# Side-chain swaps in a nanobody against an FHA domain protein

The target was an FHA domain protein from Butyrivibrio crossotus: MDSESLNKRGYIEGIRGVYAGYIIELEQGEQLIIGSSGSEANLVIRSDNVSSMHCVITCNGIVGSYIVTDFSKEGTYLSDGTRLSYGNPAIVPANTIVYIGDIENAFKVR

The starting nanobody, numbered sequentially along the chain: DVQLQASGGGSVQAGGSLRLSCVASQNIFSRSTVGWYRQVPGSQRERVALIIAEYIRYAGSVEGRFTISRDNAKNSIYLQMNNLKPEDSAVYYCRALEETAYWGQGTQVTVSS

Every structure and binding outcome here was predicted by computation, and none was measured.

1. The first design changed the nanobody's Ala53, in CDR2, to Tyr. It was predicted to bind more weakly than the starting sequence, which remained the reference. Alanine had rested against the target's Tyr19 and Tyr22, and tyrosine kept those contacts while also reaching the target's Val18. Touching more of the target evidently wasn't enough. A rigid ring with a polar tip may have been an awkward fit for this greasy patch, though the contacts alone did not explain the loss.

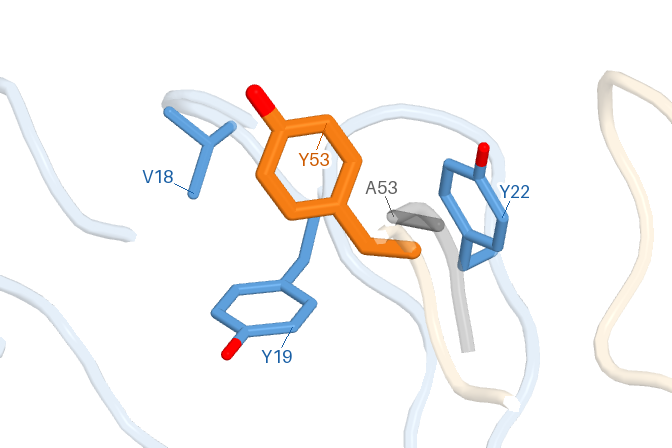
Ala53 to Tyr beside the target's Val18, Tyr19 and Tyr22, with the old side chain in gray, the new one in orange and target residues in blue. Only one of the repeated predictions is pictured each time, with dashes for its possible hydrogen bonds; the discussion ignores those that don't recur across predictions.

2. Swapping Val34 to Gly in CDR1 gave a design that underperformed in silico. Neither residue made a lasting contact with the target, yet the nanobody shifted its position. Its Tyr37 gained a hydrogen bond to the target's Glu25, and its Arg47 settled against the target's Glu27. Meanwhile, its Ile52 came away from the target's Tyr19, and its Arg57 stopped leaning on the target's Asn42. Valine at this position normally points into the nanobody's core, so removing it may have loosened the support beneath the binding loops.

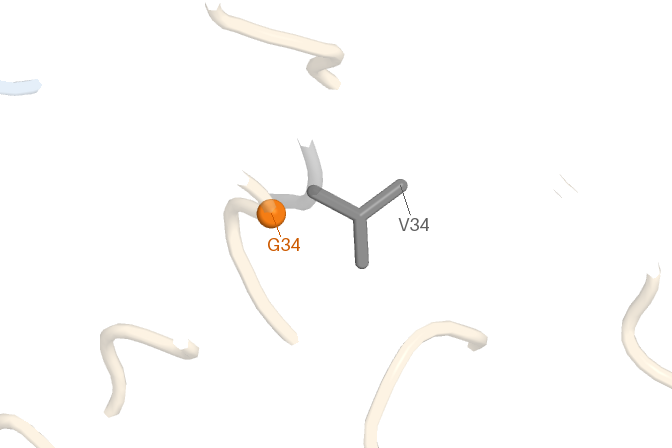
Val34 to Gly, with no target residue near enough to be drawn.

3. This design combined Ser30 to Ala in CDR1, Ala53 to Met in CDR2 and Glu99 to Tyr in CDR3. It was expected to be a much weaker binder, and no reliable complex emerged. In the reference, the backbone of Ser30 hydrogen-bonded to the target's Tyr22, Ala53 lay against the target's Tyr19 and Tyr22, and Glu99 formed a salt bridge with the target's Arg110. Alanine can still make a backbone bond, whereas tyrosine cannot replace a negative charge. That made the salt bridge one suspect, but the swaps could not be judged separately.

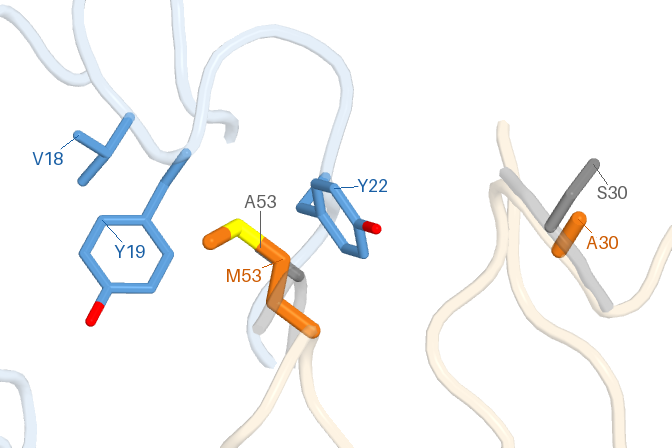
Ala53 to Met and Ser30 to Ala, shown with the target's Val18, Tyr19 and Tyr22.

4. Arg31 to Leu and Ser32 to Tyr, both in CDR1, came together with Ala53 to Gly. The design underperformed badly in silico and could not be placed on the target with confidence. Arg31 had only grazed the target's Gly21 and Tyr22, and Ser32 had only grazed that same tyrosine. Glycine removed the methyl group that Ala53 had offered to the target's Tyr19 and Tyr22. Lost packing, a more flexible CDR2 or extra bulk in CDR1 could each have contributed.

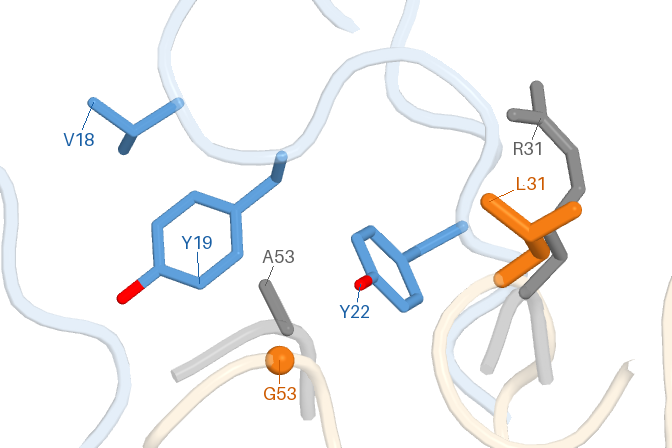
Ala53 to Gly and Arg31 to Leu, near the target's Val18, Tyr19 and Tyr22.

5. A single swap in CDR3, Leu97 to Met, was predicted to make the nanobody bind far more weakly. Leucine had sat against Ile23, on a strand of the target, and with methionine there was no trustworthy pose to inspect. The two side chains are both hydrophobic and similar in size, but leucine is branched and methionine is a flexible, straight chain. Shape may have mattered here, although one contact hardly accounted for so large a drop.

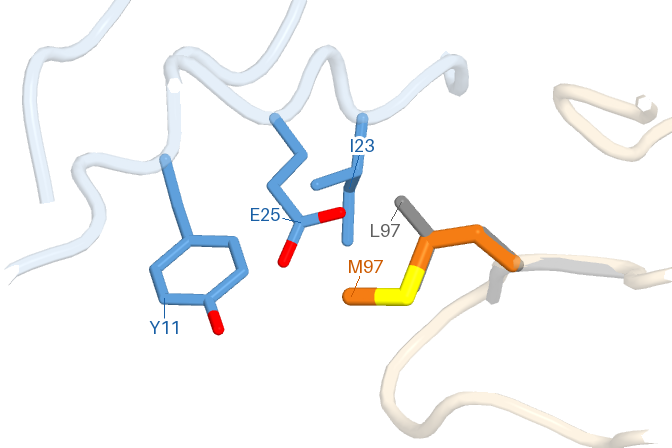
Leu97 to Met, with the target's Tyr11, Ile23 and Glu25.

6. With Tyr55 changed to Thr in CDR2, the design was predicted to bind more tightly, and it became the reference. The tyrosine had lain against the target's Tyr19 and Val44. Threonine gave up that packing and made a hydrogen bond to the target's Tyr19, while the nanobody's framework residue Arg47 came to rest against the target's Glu27. In this pose, and with these neighbors in CDR2, a small polar side chain may have let the nanobody seat itself more comfortably than the ring did.

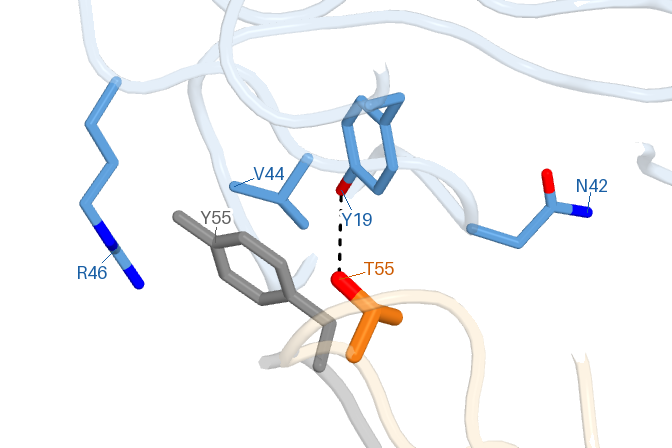
Tyr55 to Thr among the target's Tyr19, Asn42, Val44 and Arg46.

7. Next came Ile52 to Leu in CDR2, paired with Leu97 to Val in CDR3. Despite how conservative both swaps looked, the design was expected to be a much weaker binder than the reference. Ile52 had nestled against the target's Tyr19, Ile24 and Leu43, and Leu97 against the target's Ile23. The variant had no dependable binding position. One swap moved a branch point and the other shortened a side chain, so either might have spoiled a close hydrophobic fit.

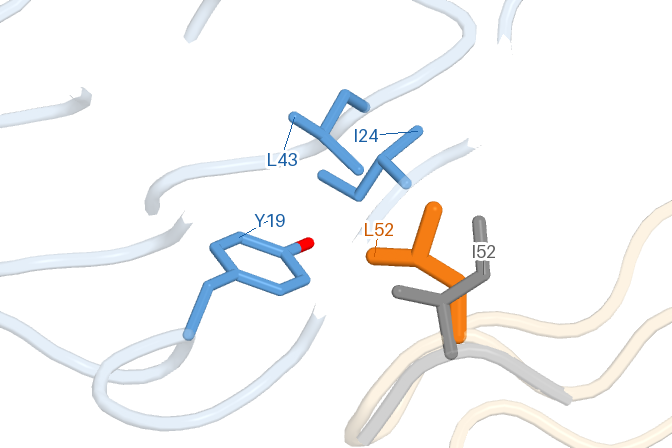
Ile52 to Leu, with the variant laid onto the earlier design's pose beside the target's Tyr19, Ile24 and Leu43.

8. Thr33 to Ser in CDR1 and Glu98 to Gly in CDR3 produced a design that outperformed the reference in silico and took its place. Serine kept the hydrogen bond that threonine had made to the backbone of the target's Ile23, as might be expected when both carry a hydroxyl. Position 98 only brushed that isoleucine, before and after. Elsewhere, the nanobody's Leu97 gained contact with the target's Glu25, and its Ile52 lost contact with the target's Leu43. Removing a negative charge from a loop near the acidic Glu25 might have helped, as might the trimmer side chain at 33, but neither swap was tested alone.

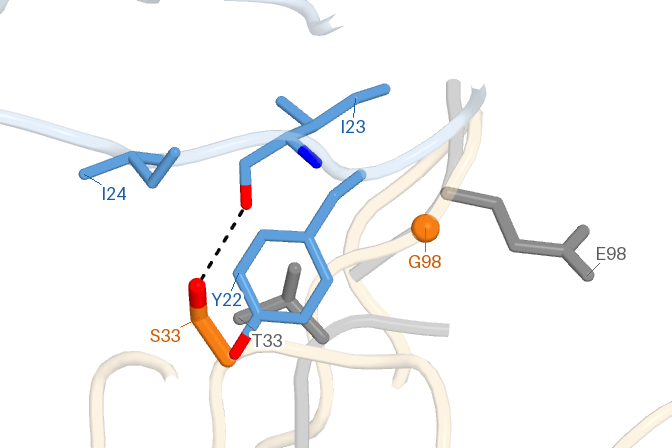
Thr33 to Ser and Glu98 to Gly, alongside the target's Tyr22, Ile23 and Ile24.

9. The swaps here were Ile52 to Trp and Glu54 to Val in CDR2, plus Arg95 to Tyr in CDR3. Predicted binding was far weaker, with no convincing complex. In the reference, Ile52 touched the target's Ile24. Glu54 lay against the target's Val44 and formed a salt bridge with its Arg46, while the nanobody's Arg95 paired with the target's Glu25. The design thus removed charged partners for Arg46 and Glu25 and put a very large ring where a compact side chain had been. Any of these changes could have been costly.

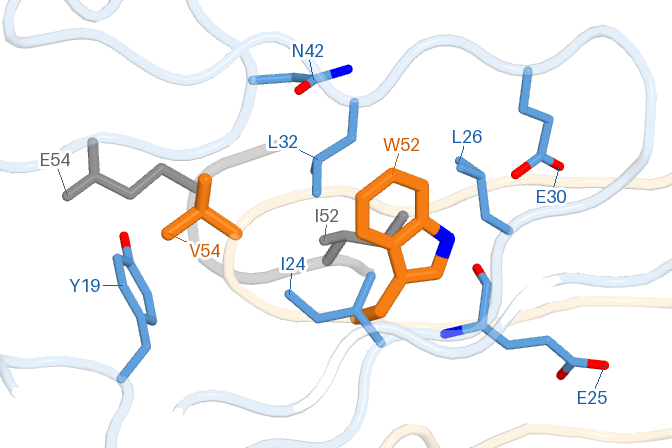
Ile52 to Trp and Glu54 to Val, with target residues including Tyr19, Ile24, Leu32 and Asn42.

10. Changing Glu54 to Gly and Thr55 to Gln, neighbors in CDR2, made the design underperform by a wide margin in silico. Its position on the target was left uncertain. Glycine could offer neither Glu54's salt bridge to the target's Arg46 nor its contact with the target's Val44. In the current reference, Thr55 touched and hydrogen-bonded to the target's Asn42, and the longer glutamine may have put its polar group in the wrong place for that. Glu54 had now been lost in two poor designs, which suggested a role for it without isolating one.

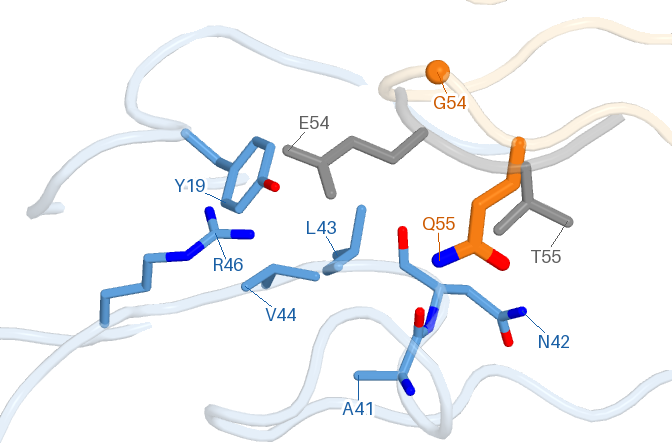
Thr55 to Gln and Glu54 to Gly, with the variant laid onto the earlier design's pose near the target's Asn42, Val44 and Arg46.

11. This design changed a cluster in CDR2: Ile52 to Val, Ala53 to Leu and Thr55 back to Tyr. It was expected to be a much stronger binder and became the new reference. The nanobody moved into a different pose. Where Ile52 had touched only the target's Ile24, the smaller valine also met the target's Tyr19 and Tyr22. Ala53 had rested on the target's Tyr19 and made a backbone hydrogen bond to its Tyr22, whereas leucine lay against both rings and the target's Val18. Tyr55 traded threonine's hydrogen bond to the target's Asn42 for a broad contact with the target's Tyr19, Ile24, Leu32, Asn42 and Leu43. The nanobody's Tyr37 also gained a hydrogen bond to the target's Glu25, while its Leu97 left that glutamate. Since replacing Tyr55 had helped in design 6, the ring's value seemed to depend on its surroundings. Val52 and Leu53 may have allowed a pose in which it could reach a hydrophobic patch, but the credit belonged to the combination.

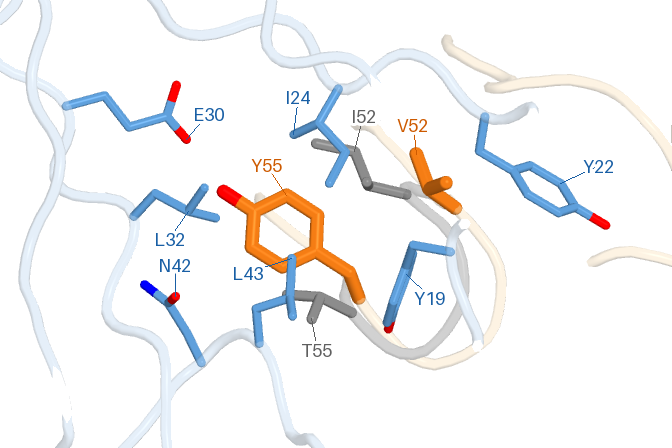
Thr55 to Tyr and Ile52 to Val, with the old binder laid onto the new pose among the target's Tyr19, Tyr22, Ile24, Leu32, Asn42 and Leu43.

12. Arg57 to Tyr, alone in CDR2, gave a design predicted to bind far more weakly. In the reference's pose, Arg57 formed a salt bridge with Glu30 on a loop of the target. Tyrosine still touched that glutamate but had no charge to offer it. The nanobody's Tyr55 picked up a hydrogen bond to the same Glu30, and its Arg47 gained packing against the target's Glu25, without making up the difference. Because this was a lone swap, it was good evidence that the model favored a positive charge facing this acidic loop.

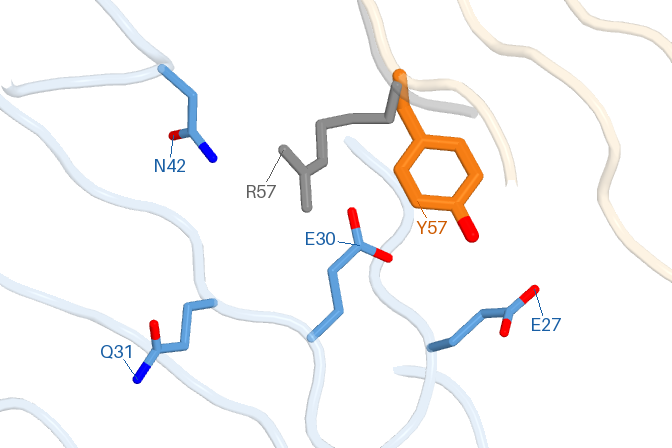
Arg57 to Tyr, near the target's Glu27, Glu30, Gln31 and Asn42.

13. When Arg31 in CDR1 was swapped to Asp, the design performed about the same in silico, and the reference was kept. Both side chains made only glancing contact with the target's Tyr22. Reversing a charge is a drastic chemical change, so the lack of an effect suggested that this position faced mostly solvent. An arginine without a partner appeared much easier to replace than Arg57 had been.

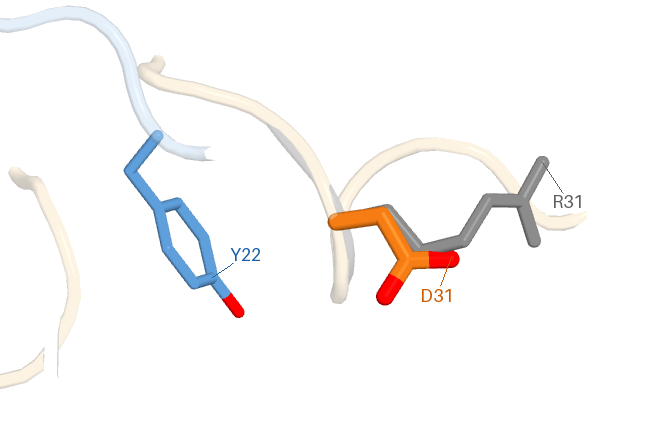
Arg31 to Asp beside the target's Tyr22.

14. Val34 to Ala in CDR1 was combined with Leu97 to Tyr in CDR3, and the result was expected to be a weaker binder. Tyr97 lay against the target's Tyr11 and Ile23, just as leucine had, and position 34 again had no stable contact with the target. The contacts therefore offered no explanation. Shrinking Val34 had also hurt in design 2, which fitted a supporting role inside the nanobody, but the tyrosine could equally have been responsible.

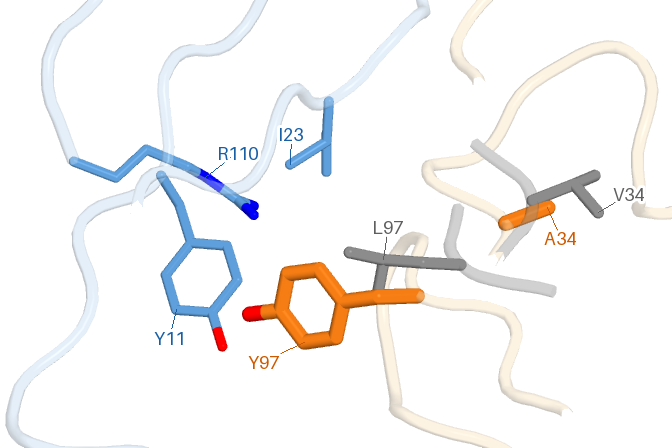
Leu97 to Tyr and Val34 to Ala, shown with the target's Tyr11, Ile23 and Arg110.

15. A design carrying Ser30 to Gly in CDR1, with Tyr55 to Leu and Arg57 to Tyr in CDR2, underperformed heavily in silico. Gly30 preserved the backbone hydrogen bond to the target's Tyr22, which needed no side chain. Leu55 still touched the target's Tyr19 and Leu43 but no longer reached its Ile24, Leu32 or Asn42. Tyr57 lay against that asparagine and hydrogen-bonded to its backbone, and the salt bridge to the target's Glu30 was gone. The nanobody's Val52 also lost the target's Tyr19 and Tyr22, although its Tyr37 gained packing against the target's Glu25. Arg57 to Tyr had been very damaging by itself, so any added cost from the thinner hydrophobic contact could only be inferred.

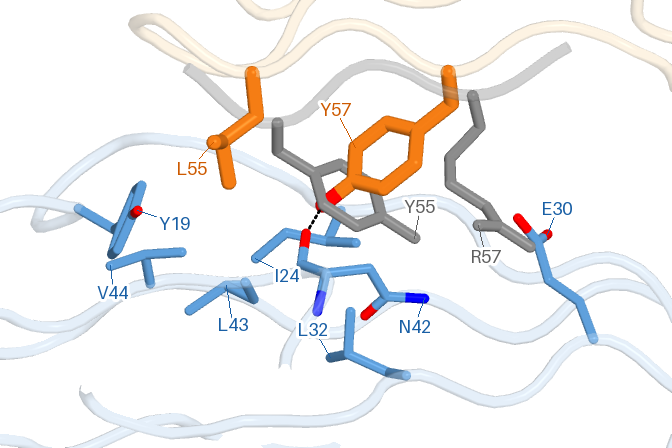
Tyr55 to Leu and Arg57 to Tyr, with target residues including Tyr19, Ile24, Glu30, Leu32, Asn42 and Leu43.

16. Thr100 to Asp and Ala101 to Asp, both in CDR3, left predicted binding essentially unchanged, and neither was carried forward. These positions had no consistent contact with the target in either design. The one gain was some packing between the nanobody's Tyr37 and the target's Glu25. The added negative charges were presumably too far from the target's glutamates to repel them much.

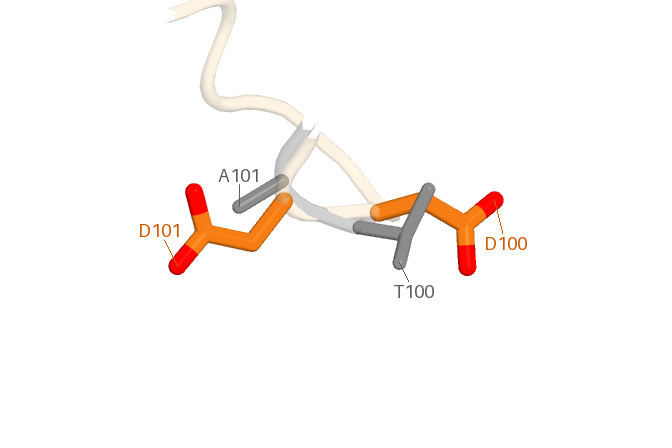
Thr100 to Asp and Ala101 to Asp, with no target residue close enough to appear.

17. Ser32 to Ile in CDR1 and Val52 to Trp in CDR2 gave a design predicted to bind much more weakly, with no credible pose. Ser32 had only skimmed the target's Tyr22, but Val52 had been tucked among the target's Tyr19, Tyr22 and Ile24. Tryptophan was probably too large for that space, which would also fit design 9. In both cases, however, it arrived with other swaps.

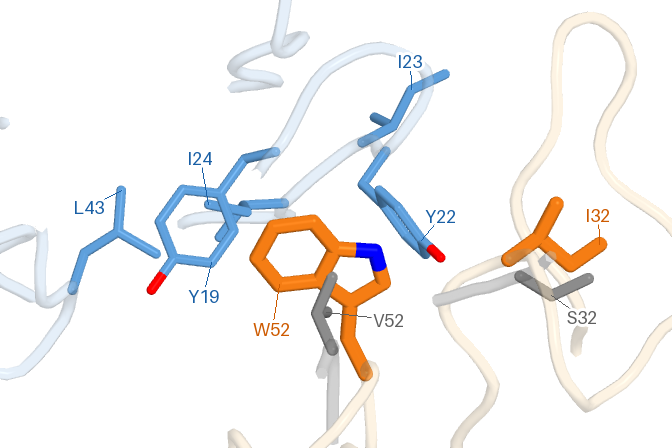
Val52 to Trp and Ser32 to Ile, by the target's Tyr19, Tyr22, Ile23, Ile24 and Leu43.

18. Ser30 to Tyr in CDR1 joined Val52 to Phe and Leu53 to Phe in CDR2. This design was expected to be a far weaker binder, and the prediction did not settle on a complex. In the reference, Ser30's backbone bonded to the target's Tyr22, Val52 met the target's Tyr19, Tyr22 and Ile24, and Leu53 covered the target's Val18, Tyr19 and Tyr22. Every swap therefore added an aromatic ring close to Tyr22. Crowding was a plausible cause, though no single ring could be blamed.

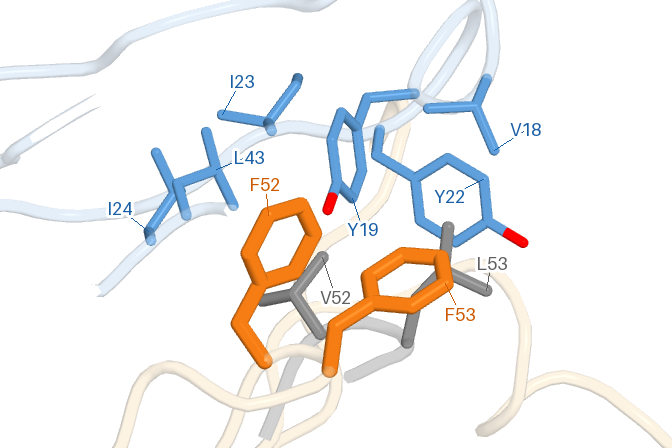
Val52 to Phe and Leu53 to Phe, with target residues including Val18, Tyr19, Tyr22 and Ile24.

The best overall was design 11, which had a confidently modelled interface and was predicted to bind far more tightly than the starting nanobody. It carried Thr33 to Ser, Ile52 to Val, Ala53 to Leu and Glu98 to Gly, with position 55 back at its original tyrosine.

Its sequence: DVQLQASGGGSVQAGGSLRLSCVASQNIFSRSSVGWYRQVPGSQRERVALIVLEYIRYAGSVEGRFTISRDNAKNSIYLQMNNLKPEDSAVYYCRALGETAYWGQGTQVTVSS

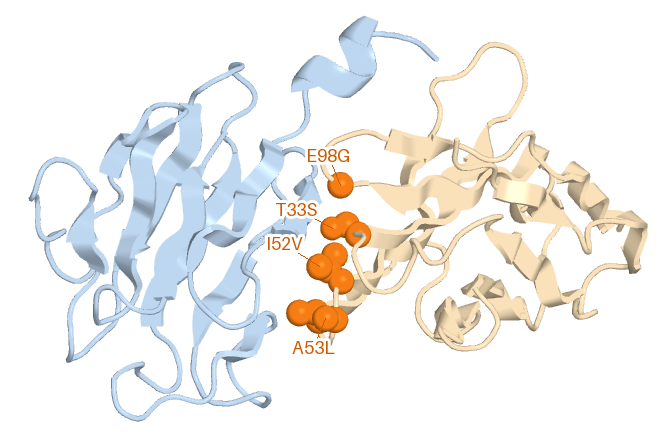
The whole final complex, with the target in pale blue, the nanobody in pale orange and the side chains that differ from the start as orange spheres.

Against this target, the predictions favored a closely fitted hydrophobic CDR2. A compact Val52 sat among the target's Tyr19, Tyr22 and Ile24, and Leu53 extended the contact to the target's Val18. With those neighbors, Tyr55 spanned the target's Tyr19, Ile24, Leu32, Asn42 and Leu43. In CDR3, leucine was the preferred residue at 97, against the target's Tyr11 and Ile23. Hydrogen bonds held the nanobody along the target's strand, from the backbone at position 30 to the target's Tyr22 and from a small hydroxyl side chain at 33 to the backbone of the target's Ile23.

The predictions also favored matching the target's charges. The nanobody's Arg57 paired with the target's Glu30, the best-supported of these pairings, while its Arg95 paired with the target's Glu25 and its Glu54 with the target's Arg46. The framework contributed too, though it was never varied: Arg47 formed salt bridges with the target's Glu25, Glu27 and Glu30, Tyr37 hydrogen-bonded to the target's Glu25, and the backbone of Arg45 bonded to the target's Arg9.

The nanobody's positions 31, 100 and 101 tolerated aspartate with no real change in predicted binding. The predictions disfavored designs that put aromatic rings at 52 or 53, shrank Val34, replaced Leu97 or removed the paired charges, above all Arg57, although many of those swaps were seen only in combination.